# Fitting a minibinder to a FeoA domain protein

The target is a FeoA domain protein from the Terrabacteria group, part of a family associated with bacterial ferrous iron uptake. Its binding site is an exposed strand edge beside a largely hydrophobic sheet surface, bordered by loops and helices.

Target sequence: MQTNCVPLCDLRIGQSGIVHDIHECGNWQRRMLDLGFIEGTPVKAILHSPSGDPVAYEVRGSVIALRKEQSSQILVECEPVEEVVPTRSYVSGASLWR

Starting binder, 73 residues: PSEKEMDKAIDEIEKEAEKIAKELEKKAKKGKLTKEDFLKALRSILELIAKYDMPIAYHFRPFNKYYRKLFNQ

Predicted structure:
Amino acid sequence: MQTNCVPLCDLRIGQSGIVHDIHECGNWQRRMLDLGFIEGTPVKAILHSPSGDPVAYEVRGSVIALRKEQSSQILVECEPVEEVVPTRSYVSGASLWR
Amino acid sequence: PSEKEMDKAIDEIEKEAEKIAKELEKKAKKGKLTKEDFLKALRSILELIAKYDMPIAYHFRPFNKYYRKLFNQ
Repeated sequence: MQTNCVPLCDLRIGQSGIVHDIHECGNWQRRMLDLGFIEGTPVKAILHSPSGDPVAYEVRGSVIALRKEQSSQILVECEPVEEVVPTRSYVSGASLWR
Repeated sequence: PSEKEMDKAIDEIEKEAEKIAKELEKKAKKGKLTKEDFLKALRSILELIAKYDMPIAYHFRPFNKYYRKLFNQ
């Protein structure tokens, strides 16, 4: 069975994933772990800026904005929801996105 | 980015986040805080962070309770 891991920055708004690991060697890894990006932890993409970066994520009940430099280093197992018509992006928040 | 630019960016982000958190609290006390209000507030701060070309990881501590109240019901 193959894992379907993607960088956290590849999650679409409303999509969830499970933190798999952090592909980073340095002080940013310590900070991401302290913020709650720990293997096995659910994470959800809440909202992005108009340019798509940064993105706000929910992790362990906290709201965290990450720039792509950090979010690209976090690998998540993406929930298999996207081959069907995505309905979450049509929610009441549409006017805030554009 | 220089240390000066980073300090200025963090100060501006914190100042704006505090202002917006007070606005969210006013609406919450009146029972008028909506998901749309929260997302608009969050987007404003994301747009501010986007202006700075630097690696920022920002924890919206005062927003956590409003997110949980609005979205974890």

Whatever is said here about binding rests on computed structures and computed outcomes, with no experiment behind it.

At the start, binder Ile56, Tyr58 and Phe60 pair their backbones with target Arg67, Ala65 and Val63. The binder's second helix lays Leu42 and Leu46 against target Leu47 and Ala56, and its third helix sets Tyr67 on target Ile46, Glu58 and Val63. Each step makes one or more swaps in the running best and is judged against it.

## The second helix and the paired strand

What does M6Y/R43E/Y52F do across the binder's first two helices and the following loop? It comes out ahead in the prediction and becomes the running best. Binder Arg43 only grazes target Leu47 and Pro50, whereas Glu43 rests against both. Binder position 6 still has no steady contact, and Phe52 keeps a backbone hydrogen bond to target Arg67 that needs no hydroxyl. The binder's loop gains backbone bonds from Met54 to target Arg67 and from Pro55 to target Gln70, while binder Ile49 loses its bond to that arginine. No single swap can take the credit.

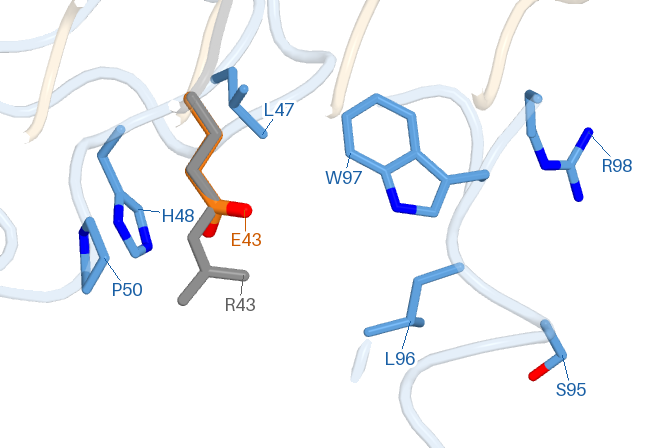
R43E near target Leu47, His48 and Pro50, with the old side chain in gray, the new one in orange and target residues in blue. Each close-up shows one of several predicted models, with close polar atoms joined by dashes; the description keeps to bonds found in a majority of the models.

How does A57G/F60R fare, at either end of the binder's strand? It scores far below the running best. Gly57 gives up alanine's contacts with target Trp28 and Arg31. Arg60 loses both the backbone pairing with target Val63 and phenylalanine's packing on target Val63, Ile64 and Ala65. Glycine may loosen the strand, and a charge probably suits this nonpolar patch poorly.

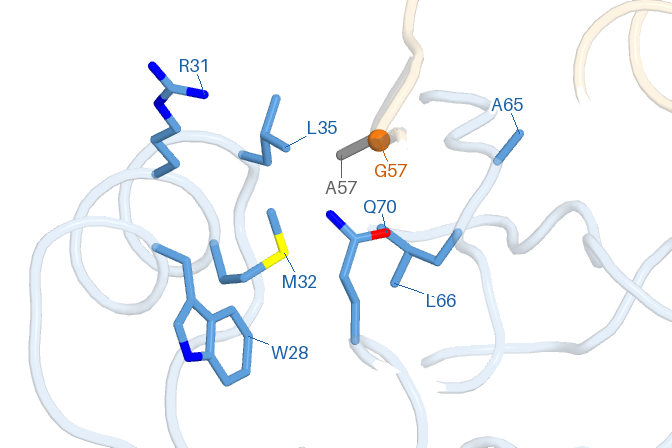
A57G among target Trp28, Arg31, Ala65, Leu66 and Gln70.

What if H59E puts an acid in the strand? The prediction is about level, so the running best stays. Like histidine, Glu59 hydrogen-bonds to target Ser62 and lies against it and Ile64, although contact with target Leu35 lapses. A ring appears dispensable here.

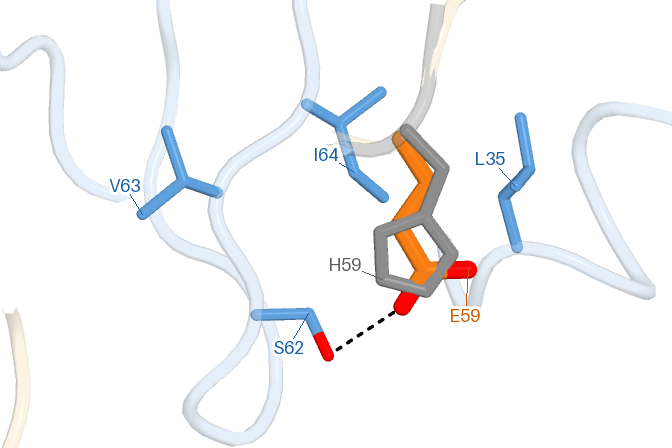
H59E beside target Leu35, Ser62 and Ile64.

## The third helix

Does N64Q/N72Y, in the third helix and the tail beyond it, change the outlook? It scores about the same and is not kept. The longer Gln64 bonds to the backbone of target Gly61 instead of Val63, and Tyr72 turns a glancing contact with target Glu58 into packing and a hydrogen bond. Losses elsewhere, including binder Leu42's contact with target Val63, may offset the gains.

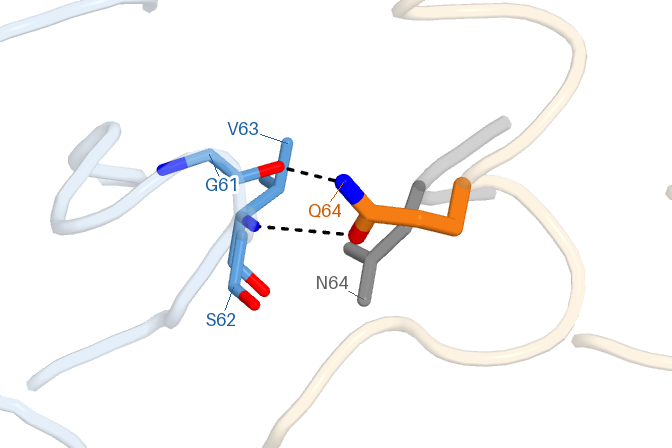
N64Q beside target Gly61, Ser62 and Val63.

And N64L on its own? This too finishes roughly even, leaving the running best in place. Leucine still leans on target Ser62, but has no amide to bond with the backbone of target Val63. That hydrogen bond seems to add little on balance.

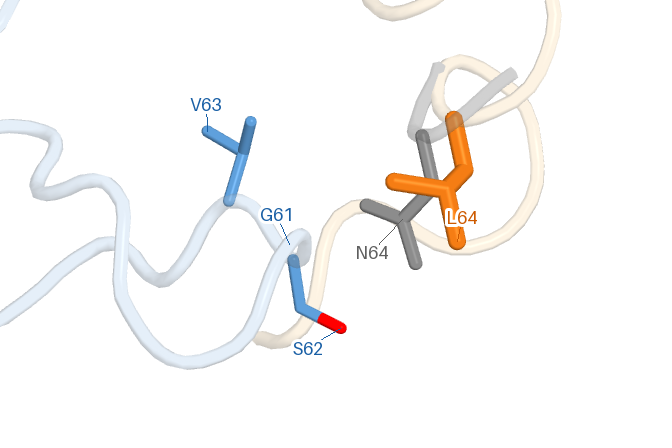
N64L with target Gly61, Ser62 and Val63.

## The central loop and the sheet surface

What happens with P55Y, in the loop leading into the strand? The design scores below the running best. Tyr55 keeps proline's contacts with target Gln70 and adds packing on target Glu69, but binder Ile56 loses its backbone pairing with target Arg67. Proline's restricted backbone may hold the loop in a useful shape.

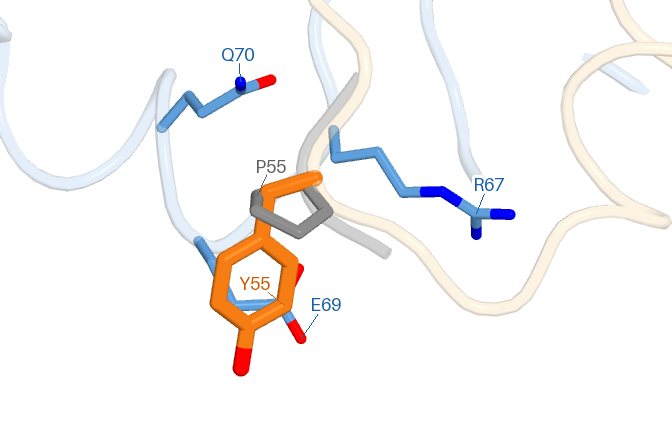
P55Y near target Arg67, Glu69 and Gln70.

Where does L39V/L42V/Y58R land, with two swaps in the second helix and one in the strand? It falls far behind in the prediction. Val39 keeps target Leu47 and adds target Trp97, but Val42 holds only Leu47, losing leucine's reach to target Ala56 and Val63. Arg58 preserves the backbone pairing with target Ala65. Valine's shorter reach and weaker preference for helices are plausible costs, though removing the binder's Tyr58 ring may also matter.

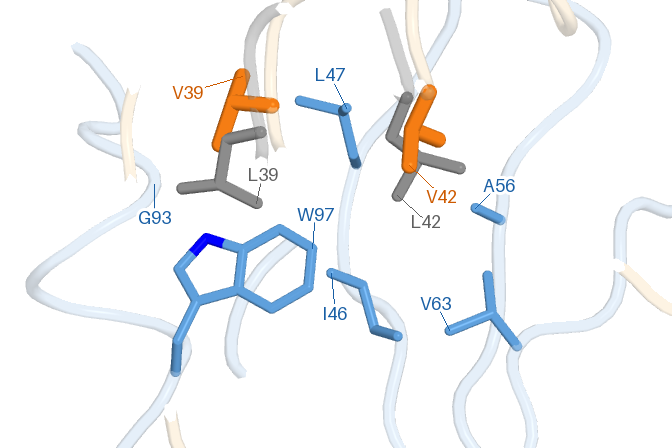
L42V and L39V with target Leu47, Ala56, Val63 and Trp97.

How about L39M/P55Q/H59F, spanning helix, loop and strand? The combination comes out behind the running best. Met39 extends its packing from target Leu47 to Ile46, and Gln55 adds a hydrogen bond to target Glu69. Phe59 loses histidine's bond to target Ser62 and its contact with target Ile64. Removing the proline may again contribute, but the swaps cannot be separated.

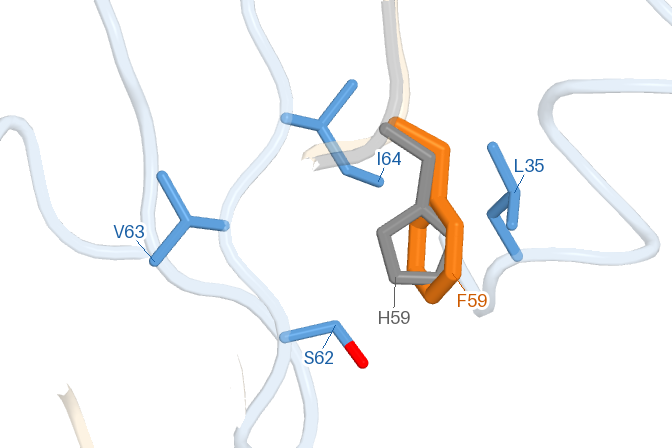
H59F next to target Leu35, Ser62 and Ile64.

What follows from P55Q/A57Y/Y67N, in the loop, strand and third helix? The result scores far below the running best. Gln55 again bonds to target Glu69, and Tyr57 spreads beyond alanine's reach, over target Trp28, Arg31, Met32 and Leu35. However, the smaller Asn67 loses target Ile46, binder Leu42 leaves target Leu47 and Ala56, and binder Ile56 unpairs from target Arg67. The new contacts apparently cannot make up for those disturbed.

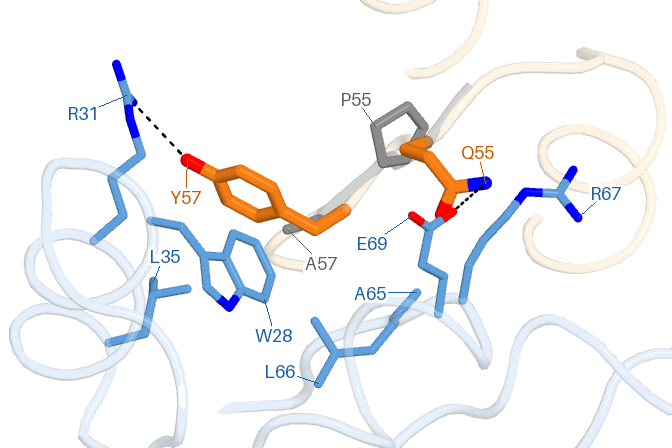
A57Y and P55Q among target Trp28, Arg31, Leu35 and Glu69.

What does F38N/Y67M do in the second and third helices? It puts the design far behind in the prediction. Met67 retains target Val63 but loses tyrosine's contacts with target Ile46 and Glu58, even as binder Phe71 gains packing nearby. Binder Phe38 only brushes target Val63 and Asn38 has no steady contact, so any cost there may lie in the binder's own hydrophobic core.

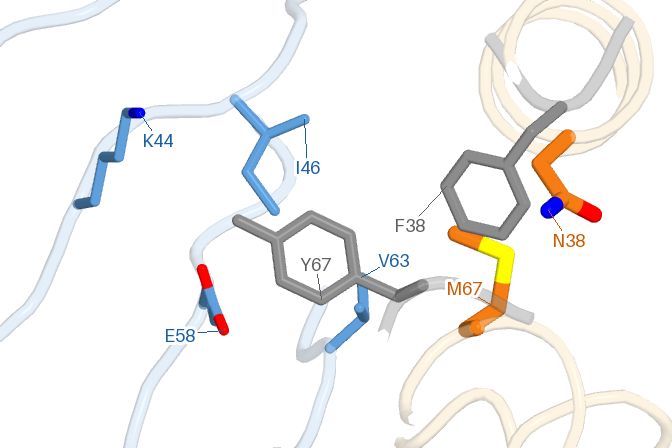
Y67M and F38N with target Ile46, Glu58 and Val63.

## The rim of the site

How does E14D/N72L, in the first helix and the tail, compare? It scores above the running best and takes its place. Neither acid at binder position 14 has a steady target contact. Leu72 settles against target Glu58, which asparagine hardly reaches, while binder Phe60 loses target Ile64. Leucine may cover the nonpolar stem of that glutamate, although the earlier Tyr72 also packs there without a net gain, and a contribution from Asp14 remains possible.

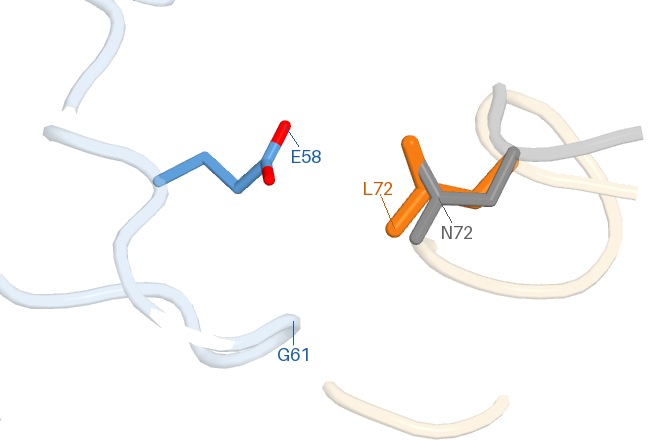
N72L near target Glu58 and Gly61.

Does A50Q, late in the second helix, make a difference? The prediction barely moves, and alanine stays. Where alanine only skims the target, Gln50 hydrogen-bonds to target Ser49 and Ser51 and adds a backbone bond to target Arg67. Such polar groups can also bond to water, which may explain the lack of benefit.

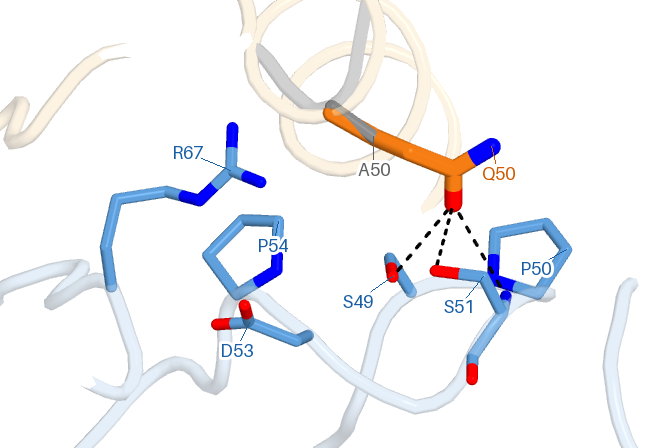
A50Q near target Ser49, Ser51 and Arg67, with the old binder laid onto the new pose.

## The loop beside target Arg67

What comes of M54E/Y58V, in the loop and strand? The pair scores far below the running best. Binder position 54 is only lightly in touch with target Arg67 before and after, and Val58 keeps the backbone pairing with target Ala65, so the local contacts do not explain the drop. Farther away, target Glu58 loses its bond to binder Tyr67 and its packing with binder Leu72, perhaps because the binder's fold shifts.

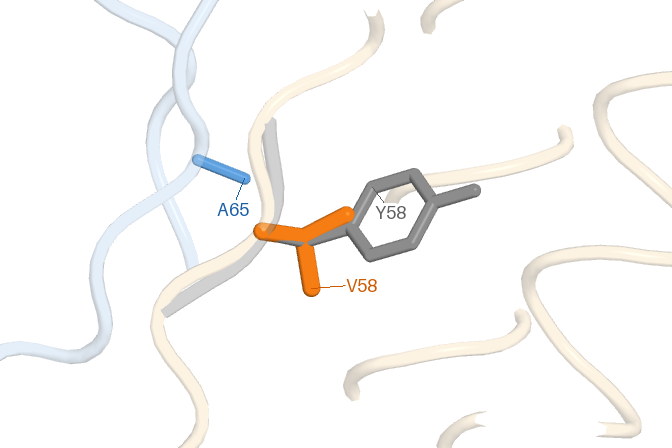
Y58V opposite target Ala65, with the old binder laid onto the new pose.

And the single loop swap I56M? It comes out ahead in the prediction and is carried forward. By this stage Ile56 sits only loosely against the target, whereas Met56 pairs its backbone with target Arg67 and makes a backbone bond to target Gln70, replacing one from binder Pro55. Target Arg67 also gains a backbone bond from binder Ala50 and a salt bridge with binder Asp53. An unbranched side chain may let the loop settle more closely.

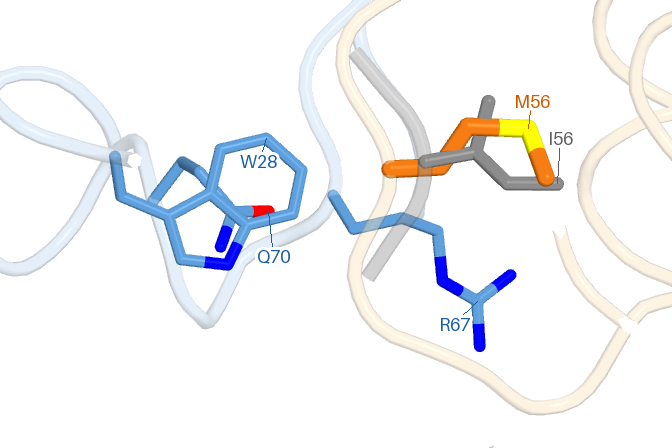
I56M with target Trp28, Arg67 and Gln70.

What does M54S do in the same loop? This version scores below the new running best. Ser54 loses methionine's backbone bond to target Arg67, and binder Ala50 and Asp53 release that arginine too, although binder Ile49 and Pro55 gain bonds to it. Binder Tyr6 also loses contact with target Trp28. Methionine's nonpolar bulk may support the loop, which would fit the Glu54 result as well.

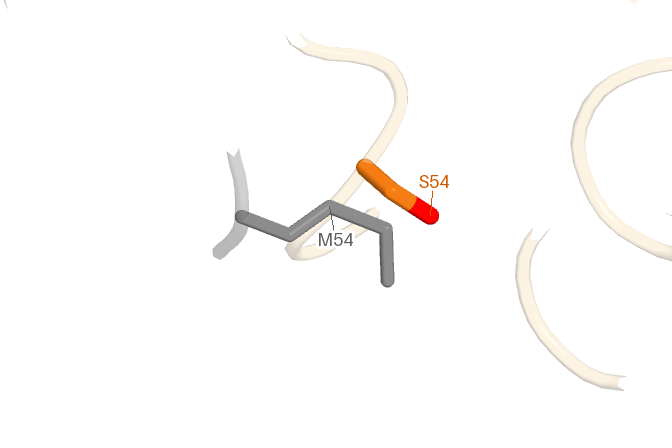
M54S, with no target residue close enough to be drawn.

## The helices on either side of the strand

How does E43D/Y58H/Y67R turn out, across the second helix, strand and third helix? It ends far behind the running best. The shorter Asp43 loses firm contact with target Leu47 and Pro50, while His58 keeps the pairing with target Ala65. Arg67 retains tyrosine's packing partners and forms a salt bridge with target Glu58, but sits close to the like charge of target Lys44. That repulsion is one possible cost among several.

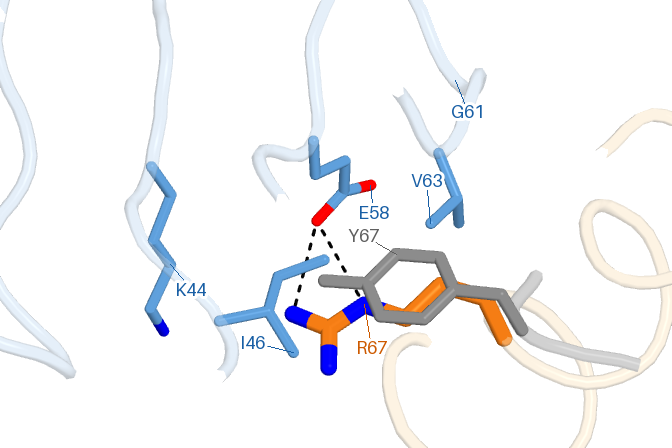
Y67R among target Lys44, Ile46, Glu58 and Val63.

What about K15R/E36K/E43R, in the first two helices? It scores about level and is set aside. Binder positions 15 and 36 have no steady target contact either way, and Arg43 packs against target Leu47 while losing Pro50. Since arginine returns at no evident cost here, the first step's gain need not come from Glu43.

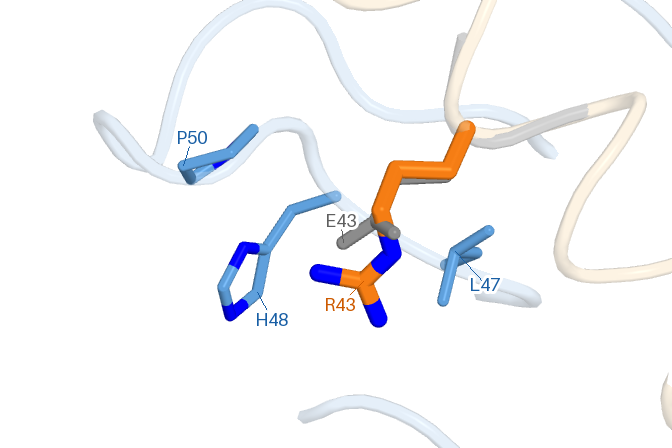
E43R near target Leu47, His48 and Pro50.

Where does F52P/H59F/Y67F, in the loop, strand and third helix, leave the design? Far below the running best in the prediction. Pro52 loses phenylalanine's faint contact with target Arg67, and binder Ala50 and Asp53 lose their bonds to it. Phe59 drops target Ser62, while Phe67 keeps its packing but has no hydroxyl for target Glu58. Proline may redirect the loop, though no swap is isolated.

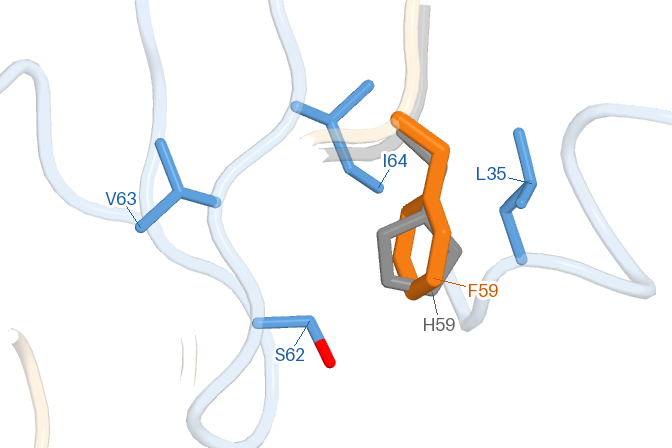
H59F against target Leu35, Ser62, Val63 and Ile64.

Does reversing a charge in the second helix with E47R matter? The two designs come out about even, so glutamate remains. Both side chains rest on target Pro50, probably through their carbon stems. The salt bridge from binder Asp53 to target Arg67 disappears, which suggests it is not essential.

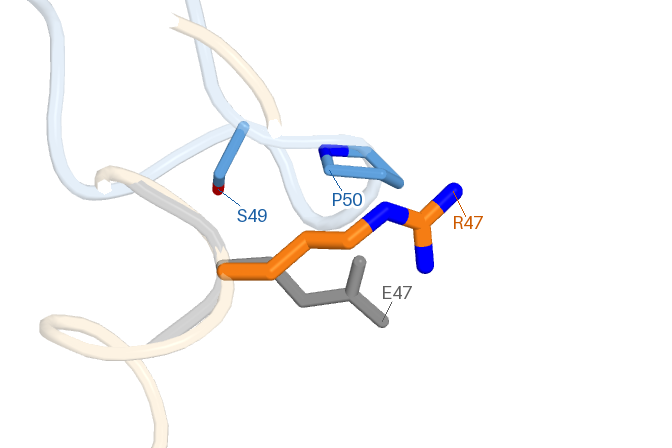
E47R beside target Ser49 and Pro50.

## The whole interface

The overall best design carries M6Y/E14D/R43E/Y52F/I56M/N72L and scores far above the start, with a confidently predicted interface.

Final sequence: PSEKEYDKAIDEIDKEAEKIAKELEKKAKKGKLTKEDFLKALESILELIAKFDMPMAYHFRPFNKYYRKLFLQ

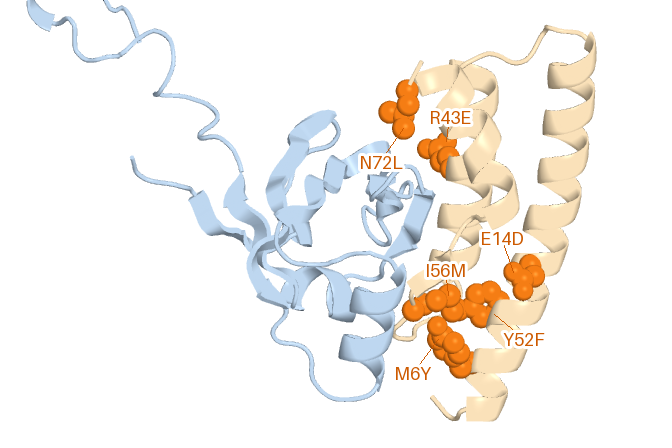
The final complex, with the target in pale blue, the binder in pale orange and side chains that differ from the start as orange spheres.

The predictions favor a binder that pairs its backbone at positions 56, 58 and 60 with target Arg67, Ala65 and Val63. They prefer methionine to isoleucine at binder position 56, and favor keeping nonpolar Met54 and rigid Pro55 just before it. Every design that replaces the binder's small Ala57 or aromatic Tyr58 falls far behind, although always alongside other swaps.

Over the sheet, the favored designs cover target Leu47, Ala56 and Val63 with the binder's hydrophobic Leu42, Leu46 and Phe60. Binder Tyr67 supplies both a ring for target Ile46 and Val63 and a hydroxyl for target Glu58, with binder Leu72 alongside. There is more freedom at binder positions 47, 50, 59 and 64, where the single swaps tried change little.

The predictions argue against shortening the second helix's leucines, putting a charge at binder position 60 or 67, and reshaping the loop for the sake of extra contacts, though much of that evidence comes from combined swaps. Above all, they favor an intact paired backbone with hydrophobic cover beside it.